User: What surface does this nanobody cover on its target, a putative transcriptional regulator from Thiovulum sp. ES?

Target: MEQKEAKNEENLVKKTCRELGITQKELAEYFGVTPKAVSNWATQKHKLPTNFYFLIDLIKTQRKYNSLMNAINNH

Starting nanobody: QVQLVESGGGLVQPGRSLRLSCAASGYPGPILAWAWYRQAPGKQRELVASIYIGGSTNYADSVKGRFTISRDNGKNTVYLQMNSLKPEDTAVYYCNVDRTNYWGQGTQVTVSS

In silico complex, binder last:
């Protein structure tokens, strides 16, 4: 059964994992929760944690910085 | 500029313990994930253990139950407690922060009967 891309865009957790290049298991590790808890966020059965956007922004910023510095150092 | 300094390695008999430390300096923000890797001669560097800012830990199957990763965020330091050491644990151990390409000199662990 084929799925439309629109369903993936409606699930913020799946979009976040894709943008960060990590699995939902890895996302759970960052937040210190079980993969089940993240799955419940992905299916919208439970609310996102209050620090969700803050920690996501930290991960994004760190990855951007590290990617830039890795490119400079590997020159 | 990021510097990583590993320490605590040595030559020990099988069954003994070692505690490794790694201090990071020059990192511009909070460290979100620490990892220990090891590399034996002629082999690729392999992940041994990791710990995330949220407290989650992961271990390679070969070290589960024997090794424990921990951290002290106030000192920007990660530790690896290695119990019940085996000859196959012989390697240079490296720490890593946030999967960067920054590597220190590593610390040699040799387990020899």
């Amino acid at each position: 059964m084929e799925q439309k891309e629109a369903k993936n865009e409606e699930n913020l957790v799946k979009k976040t994992c894709r943008e960060l290049g990590i699995t939902q298991k890895e996302l759970a590790e960052y937040f210190g929760v079980t993969p089940k808890a993240v799955s419940n966020w992905a299916t919208q059965k439970h609310k996102l944690p209050t620090n969700f956007y803050f920690l996501i922004d930290l991960i994004k910023t760190q990855r951007k910085y590290n990617s830039l510095m890795n490119a400079i150092n590997n020159h | 500029q990021v510097q990583l300094v590993e320490s605590g390695g040595g030559l020990v008999q099988p069954g003994r313990s070692l505690r490794l430390s790694c201090a990071a300096s020059g990192y511009p923000g909070p460290i979100l994930a620490w990892a220990w890797y090891r590399q034996a001669p002629g082999k690729q560097r392999e992940l041994v253990a990791s710990i995330y800012i949220g407290g989650s830990t992961n271990y390679a199957d070969s070290v589960k139950g024997r090794f424990t990763i921990s951290r002290d965020n106030g000192k920007n330091t990660v530790y690896l407690q290695m119990n019940s050491l085996k000859p196959e644990d012989t390697a240079v151990y490296y720490c890593n922060v946030d999967r960067t390409n920054y590597w220190g000199q590593g610390t040699q662990v040799t387990v020899s009967s």

Model: A mostly helical one, with an acidic patch at Glu26 and Glu29, a hydrophobic patch at Tyr30, Leu58 and Ile59, and a helix face running from Gln62 to Asn70. Numbering is sequential along each chain, not an antibody scheme. All structures here are predicted, and the binding verdicts are computed from them rather than measured. The best design so far is the template for each round.

User: Could the binder substitutions Leu32 to Asp and Tyr102 to Arg cost it some grip?

Model: Yes, the predicted grip loosens, and the variant has no reliable placement. In the template, CDR1's Leu32 rests against target Tyr30, Leu58, Ile59 and Gln62, while CDR3's Tyr102 only grazes Met69 and Asn73. Burying a charge in the hydrophobic patch is the likelier problem. The starting design stays.

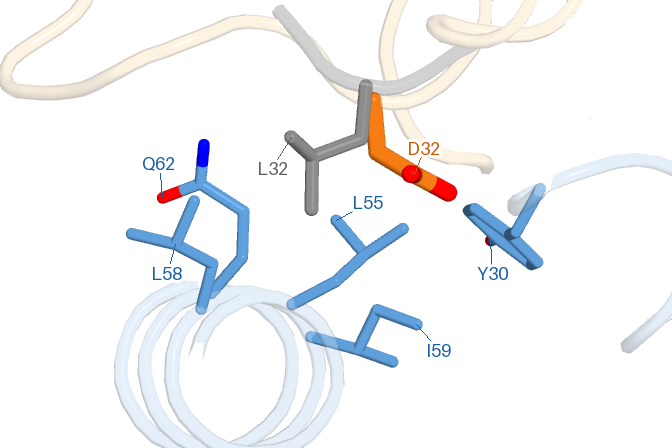
Leu32 to Asp, overlaid on the earlier pose near target Tyr30, Leu58 and Ile59, with the old side chain gray, the new one orange and target residues blue. Throughout, dashed lines are the polar contacts of just the one model drawn; the discussion ignores those that don't recur across predictions.

User: Would Gly29 to Leu with Ser56 to Thr make a stronger or weaker candidate?

Model: Much stronger, the predictions suggest. CDR1's Gly29 hardly reaches target Gln62, whereas leucine lies against Thr61, Gln62 and Tyr65. In CDR2, threonine keeps serine's hydrogen bond to the backbone of target Glu29, and binder Arg99 gains a backbone hydrogen bond to Asn66. The extra surface leucine covers probably matters most, though neither substitution is tested alone. Both enter the template.

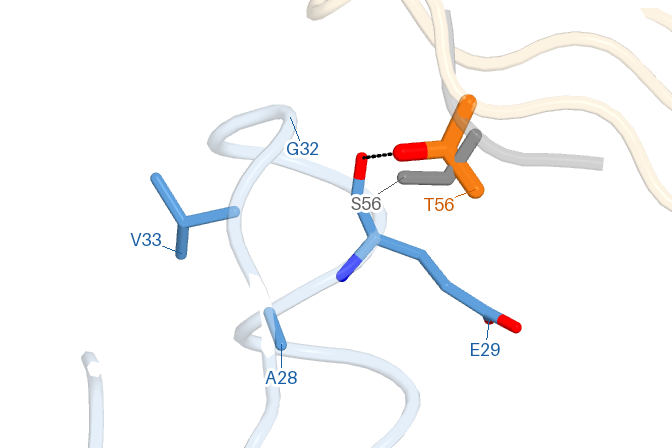
Ser56 to Thr beside target Ala28, Glu29 and Gly32.

User: Is a version with Tyr27 to Asn, Leu29 to Phe and Asn101 to Thr a better binder than the template?

Model: No, it is predicted to be poorer. Asn27 gives up tyrosine's contact with target Tyr65, and Phe29 keeps Thr61 and Tyr65 but misses Gln62. CDR3's Thr101 gains a hydrogen bond to Asn70, but that apparently cannot offset the thinner CDR1 contact. The template stands.

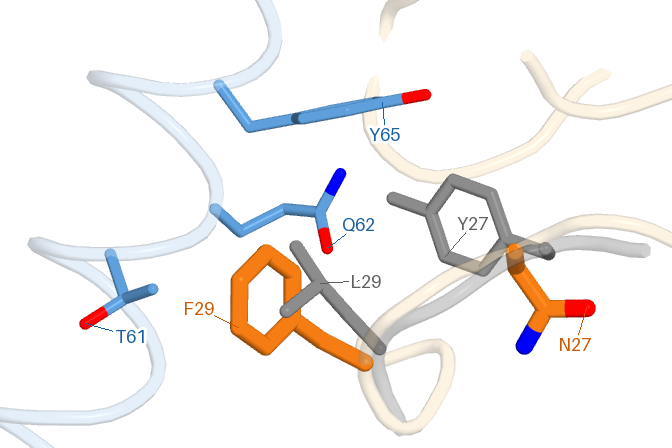
Leu29 to Phe and Tyr27 to Asn near target Thr61, Gln62 and Tyr65.

User: What is the expected affinity change for Leu29 to Phe with Arg99 to His?

Model: A predicted decrease. Phe29 reaches the same target residues as leucine this time. CDR3's Arg99 has a salt bridge to target Glu26 and a backbone hydrogen bond to Asn66, while the shorter, mostly neutral histidine only brushes Tyr30. Either the lost bridge or the bulkier ring could be responsible, and neither substitution is kept.

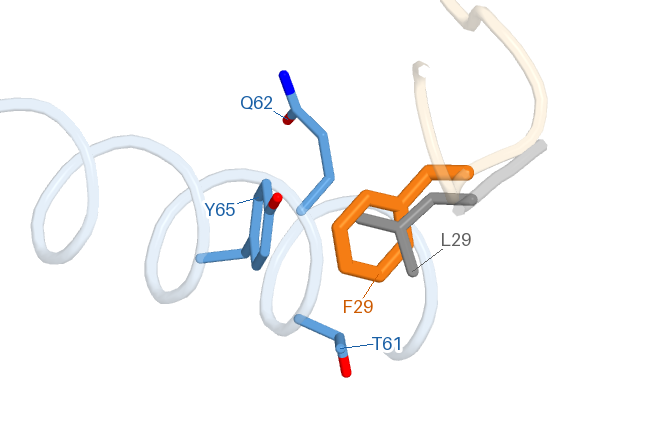
Leu29 to Phe beside target Thr61, Gln62 and Tyr65.

User: Could Tyr27 to Trp with Leu32 to Asn weaken the binder's hold?

Model: Yes, the modelled hold weakens sharply, leaving no dependable pose. Tyr27 lies against target Tyr65 in the template, and Leu32 against the hydrophobic patch. Asparagine is uncharged, so polarity alone may be unwelcome there, although the larger tryptophan could contribute. Both are dropped.

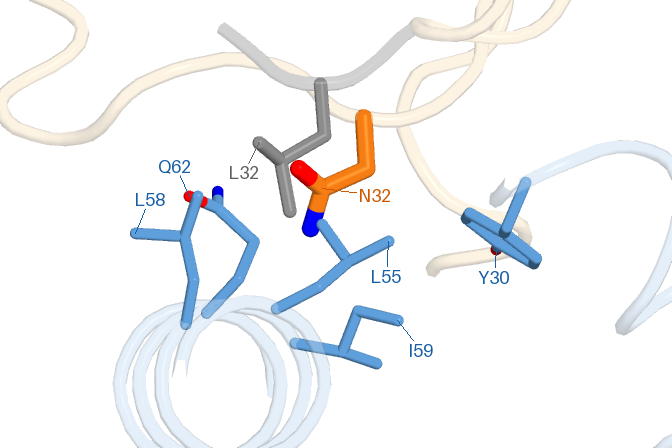
Leu32 to Asn near target Tyr30, Leu58 and Ile59.

User: Would Leu29 to Ile with Pro30 to Ile be a stronger or weaker candidate?

Model: Far weaker, by prediction. Ile30 meets target Leu58 more fully than proline does, but Ile29 loses Thr61. Binder Asp98 also leaves Gln62, and Arg99 loses its bond to Asn66. Isoleucine branches closer to the backbone than leucine, which may fit position 29 poorly. The template is unchanged.

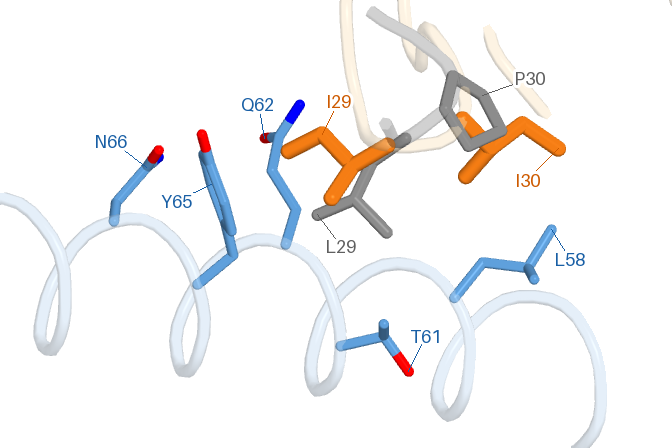
Leu29 to Ile and Pro30 to Ile near target Leu58, Thr61, Gln62 and Tyr65.

User: Does combining Leu29 to Glu, Ile31 to Val and Leu32 to Met give a better binder?

Model: No, a poorer one in the models. Met32 keeps leucine's partners and adds target Leu55 and Gln62, while position 31 makes no lasting contact either way. Glu29 in the binder loses its hold on Thr61, Gln62 and Tyr65, plausibly because a carboxylate prefers water. None is carried forward.

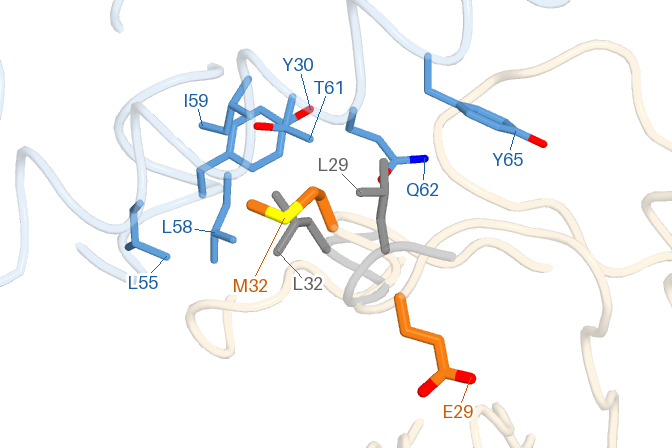
Leu32 to Met and Leu29 to Glu near target Tyr30, Leu58, Gln62 and Tyr65.

User: How should affinity change with Thr56 to Ser, Arg99 to Lys and Thr100 to Asn?

Model: It is expected to fall. Ser56 still bonds to the backbone of target Glu29, Lys99 still pairs with Glu26, and Asn100 grazes Asn66 as threonine does. Position 99 loses its backbone bond to Asn66, while binder Tyr102 gains contact with Met69. These small shifts do not clearly explain the decline. The template stays.

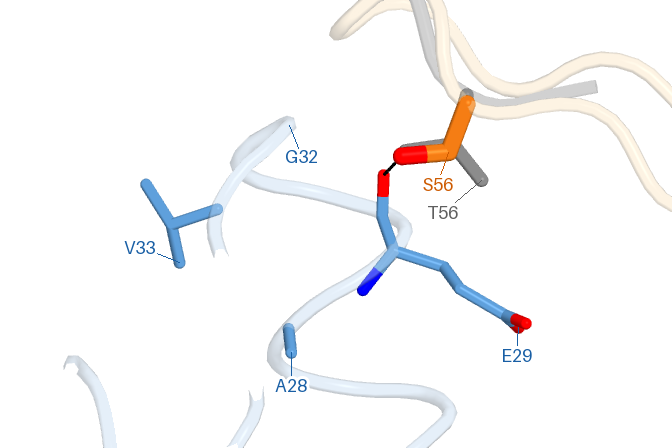
Thr56 to Ser beside target Ala28, Glu29 and Gly32.

User: Could Gly26 to Phe, Ile53 to Val and Thr100 to Met loosen the grip?

Model: No, the predicted grip tightens. Where Thr100 only skims target Asn66, methionine's long, flexible side chain lies across Tyr65, Asn66 and Met69. CDR1's Phe26 brushes Tyr65, and CDR2's Val53 stays as peripheral as isoleucine. Methionine is the likeliest contributor, and the gain comes despite Arg99 losing its bond to Asn66. All three join the template.

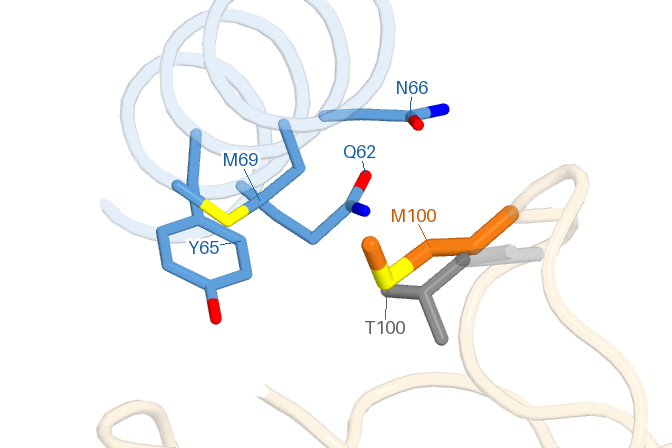
Thr100 to Met beside target Tyr65, Asn66 and Met69.

User: Is Pro30 to Ile with Arg99 to Tyr a stronger or weaker candidate?

Model: Neither, as the predictions put it about level. Ile30 again sits more closely against target Leu58. Tyr99 gives up the Glu26 salt bridge but also removes a positive charge near target Arg63, and binder Tyr52 and Asp98 lose hydrogen bonds to Glu26 and Gln62, respectively. Gains and losses may cancel, so the bridge seems dispensable in this pairing. The template is retained.

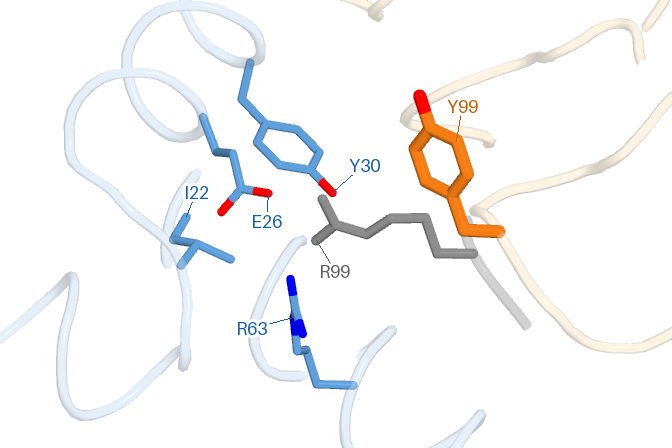
Arg99 to Tyr near target Glu26, Tyr30 and Arg63.

User: Does Tyr52 to Thr with Tyr102 to Glu bind better than the template?

Model: No, it is predicted to bind far worse, with no trustworthy pose. CDR2's Tyr52 donates or shares hydrogen bonds with target Glu26 and Glu29 and rests its ring against Tyr30. Threonine is probably too short to do the same. Tyr102 has no lasting contact to lose, though the added negative charge could matter. Neither is kept.

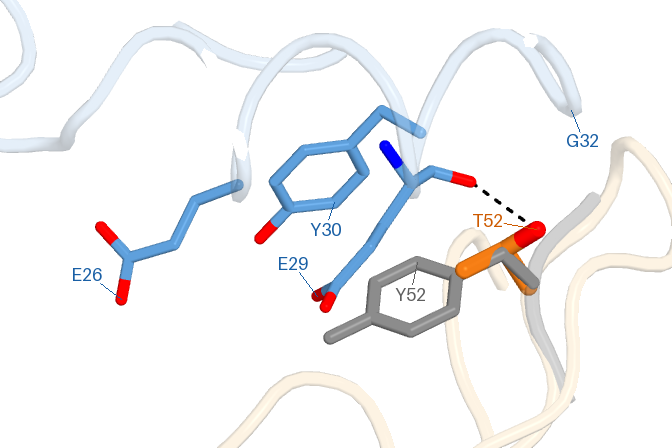
Tyr52 to Thr near target Glu26, Glu29 and Tyr30.

User: What affinity change is expected from Pro28 to Leu with Arg99 to Glu?

Model: A large predicted decrease. CDR1's Pro28 sits against target Tyr65, which leucine scarcely reaches. Glu99 forms a salt bridge with Arg63 but puts a negative charge beside Glu26, and binder Tyr52 loses Glu26 too. Repulsion and a looser CDR1 may both contribute. The template stands.

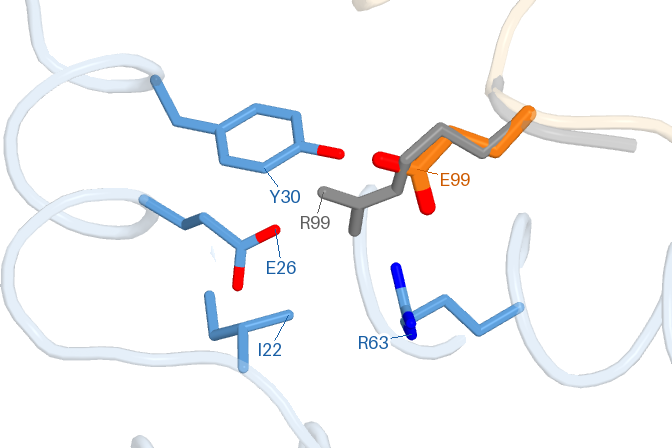
Arg99 to Glu near target Glu26, Tyr30 and Arg63.

User: Could Phe26 to Leu with Tyr52 to Asn cost the binder some grip?

Model: Yes, a great deal in the models, and its placement becomes uncertain. Phe26 has only a glancing contact with target Tyr65, so suspicion falls on position 52. Asparagine can hydrogen-bond, but lacks the ring and reach with which tyrosine spans Glu26, Glu29 and Tyr30. Both are discarded.

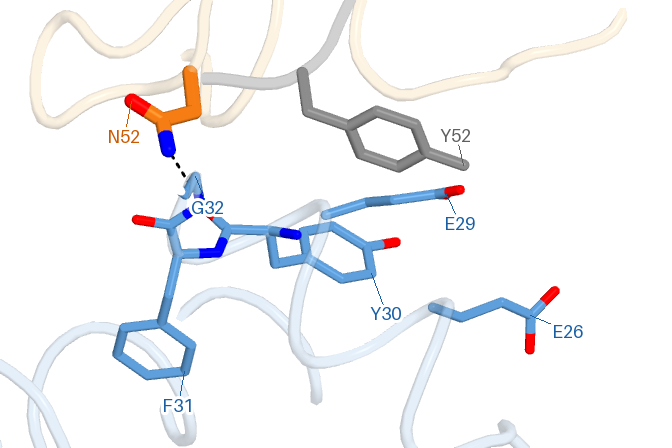
Tyr52 to Asn near target Glu26, Glu29 and Tyr30.

User: Would Ala33 to Arg with Tyr102 to Arg be a stronger or weaker candidate?

Model: Stronger, according to the predictions. Neither original residue holds the target steadily. CDR1's Arg33 now just reaches target Glu26, and Arg102 grazes Asn73. Positive charge near the acidic patch may help, but such light contacts explain little. Both enter the template.

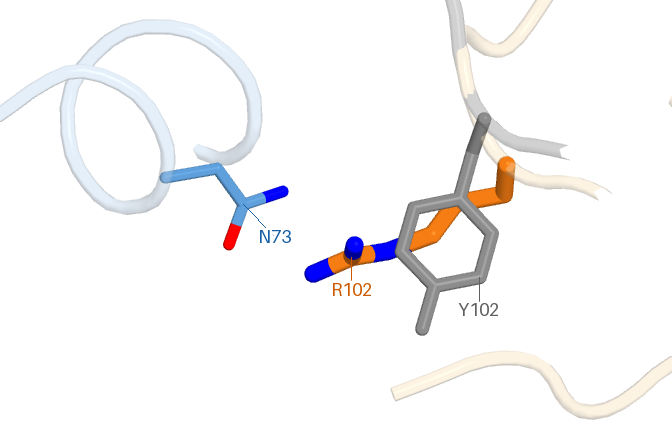
Tyr102 to Arg near target Asn73.

User: Is the version with Leu32 to Gln and Arg102 to Ser a better binder?

Model: No, it is predicted to be much poorer. Gln32 still touches target Tyr30, Leu58 and Ile59 and adds a hydrogen bond to Leu58's backbone, while Ser102 loses the faint Asn73 contact. That bond probably fails to repay the cost of burying an amide, consistent with the Asp and Asn variants. The template stays.

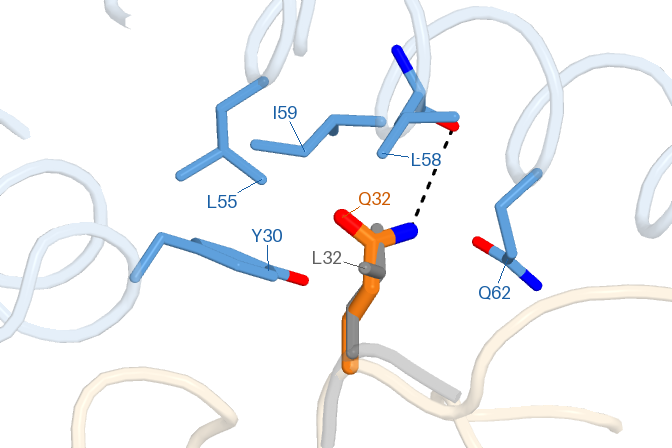
Leu32 to Gln beside target Tyr30, Leu58 and Ile59.

User: What is the expected affinity change for Pro28 to Tyr, Leu29 to His and Tyr52 to Ile?

Model: A steep predicted drop. Tyr28 forms a backbone hydrogen bond to target Tyr65, and His29 bonds to Thr61 and Gln62. However, Ile52 loses tyrosine's bonds to Glu26 and Glu29, binder Gly54 loses its backbone pairing with Tyr30, and Thr56 lets go of Glu29. The loosening of CDR2 seems to outweigh the CDR1 gains. None is kept.

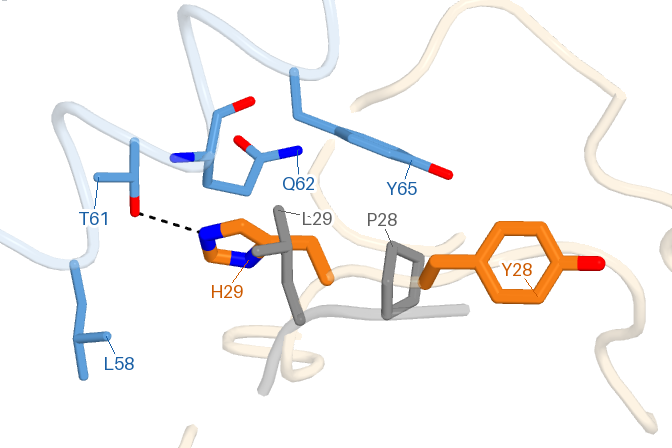
Leu29 to His and Pro28 to Tyr near target Thr61, Gln62 and Tyr65.

User: Which design comes out best, and what does this target want?

Model: The best is the template from round 14, predicted to bind far better than the start, with a confidently modelled interface. It carries Phe26, Leu29, Arg33, Val53, Thr56, Met100 and Arg102.

Best design: QVQLVESGGGLVQPGRSLRLSCAASFYPLPILRWAWYRQAPGKQRELVASIYVGGTTNYADSVKGRFTISRDNGKNTVYLQMNSLKPEDTAVYYCNVDRMNRWGQGTQVTVSS

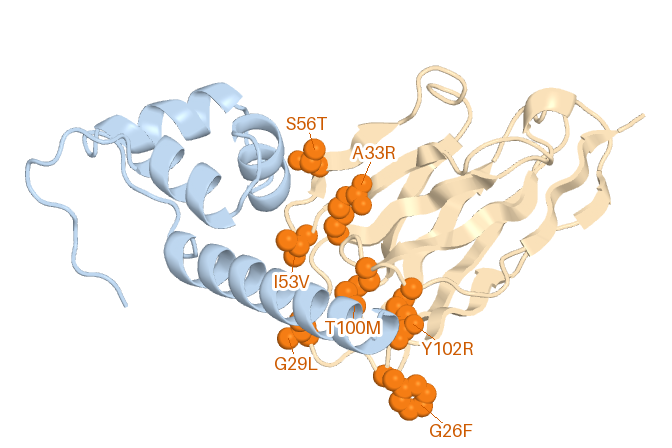
The final complex, with the target pale blue, the binder pale orange and side chains that differ from the start as orange spheres.

Since substitutions always come in groups, individual roles are inferences. At the hydrophobic patch, the predictions favor leucine at binder position 32. Along the helix face they favor leucine at 29 against target Thr61, Gln62 and Tyr65, with Tyr27 and Pro28 also covering Tyr65, and a long nonpolar Met100 reaching Met69.

At the acidic patch they favor Tyr52, which offers both a ring and a hydroxyl, supported by Thr56 and Asn58 bonding to target Glu29 and by Gly54 pairing with Tyr30's backbone. Arg99 suits target Glu26 but seems less essential, and arginines at 33 and 102 appear welcome at the edges.

The predictions argue against polar or charged side chains at binder position 32, replacing Leu29 or Tyr52, and a negative charge at 99, even when the new residue adds a hydrogen bond or salt bridge.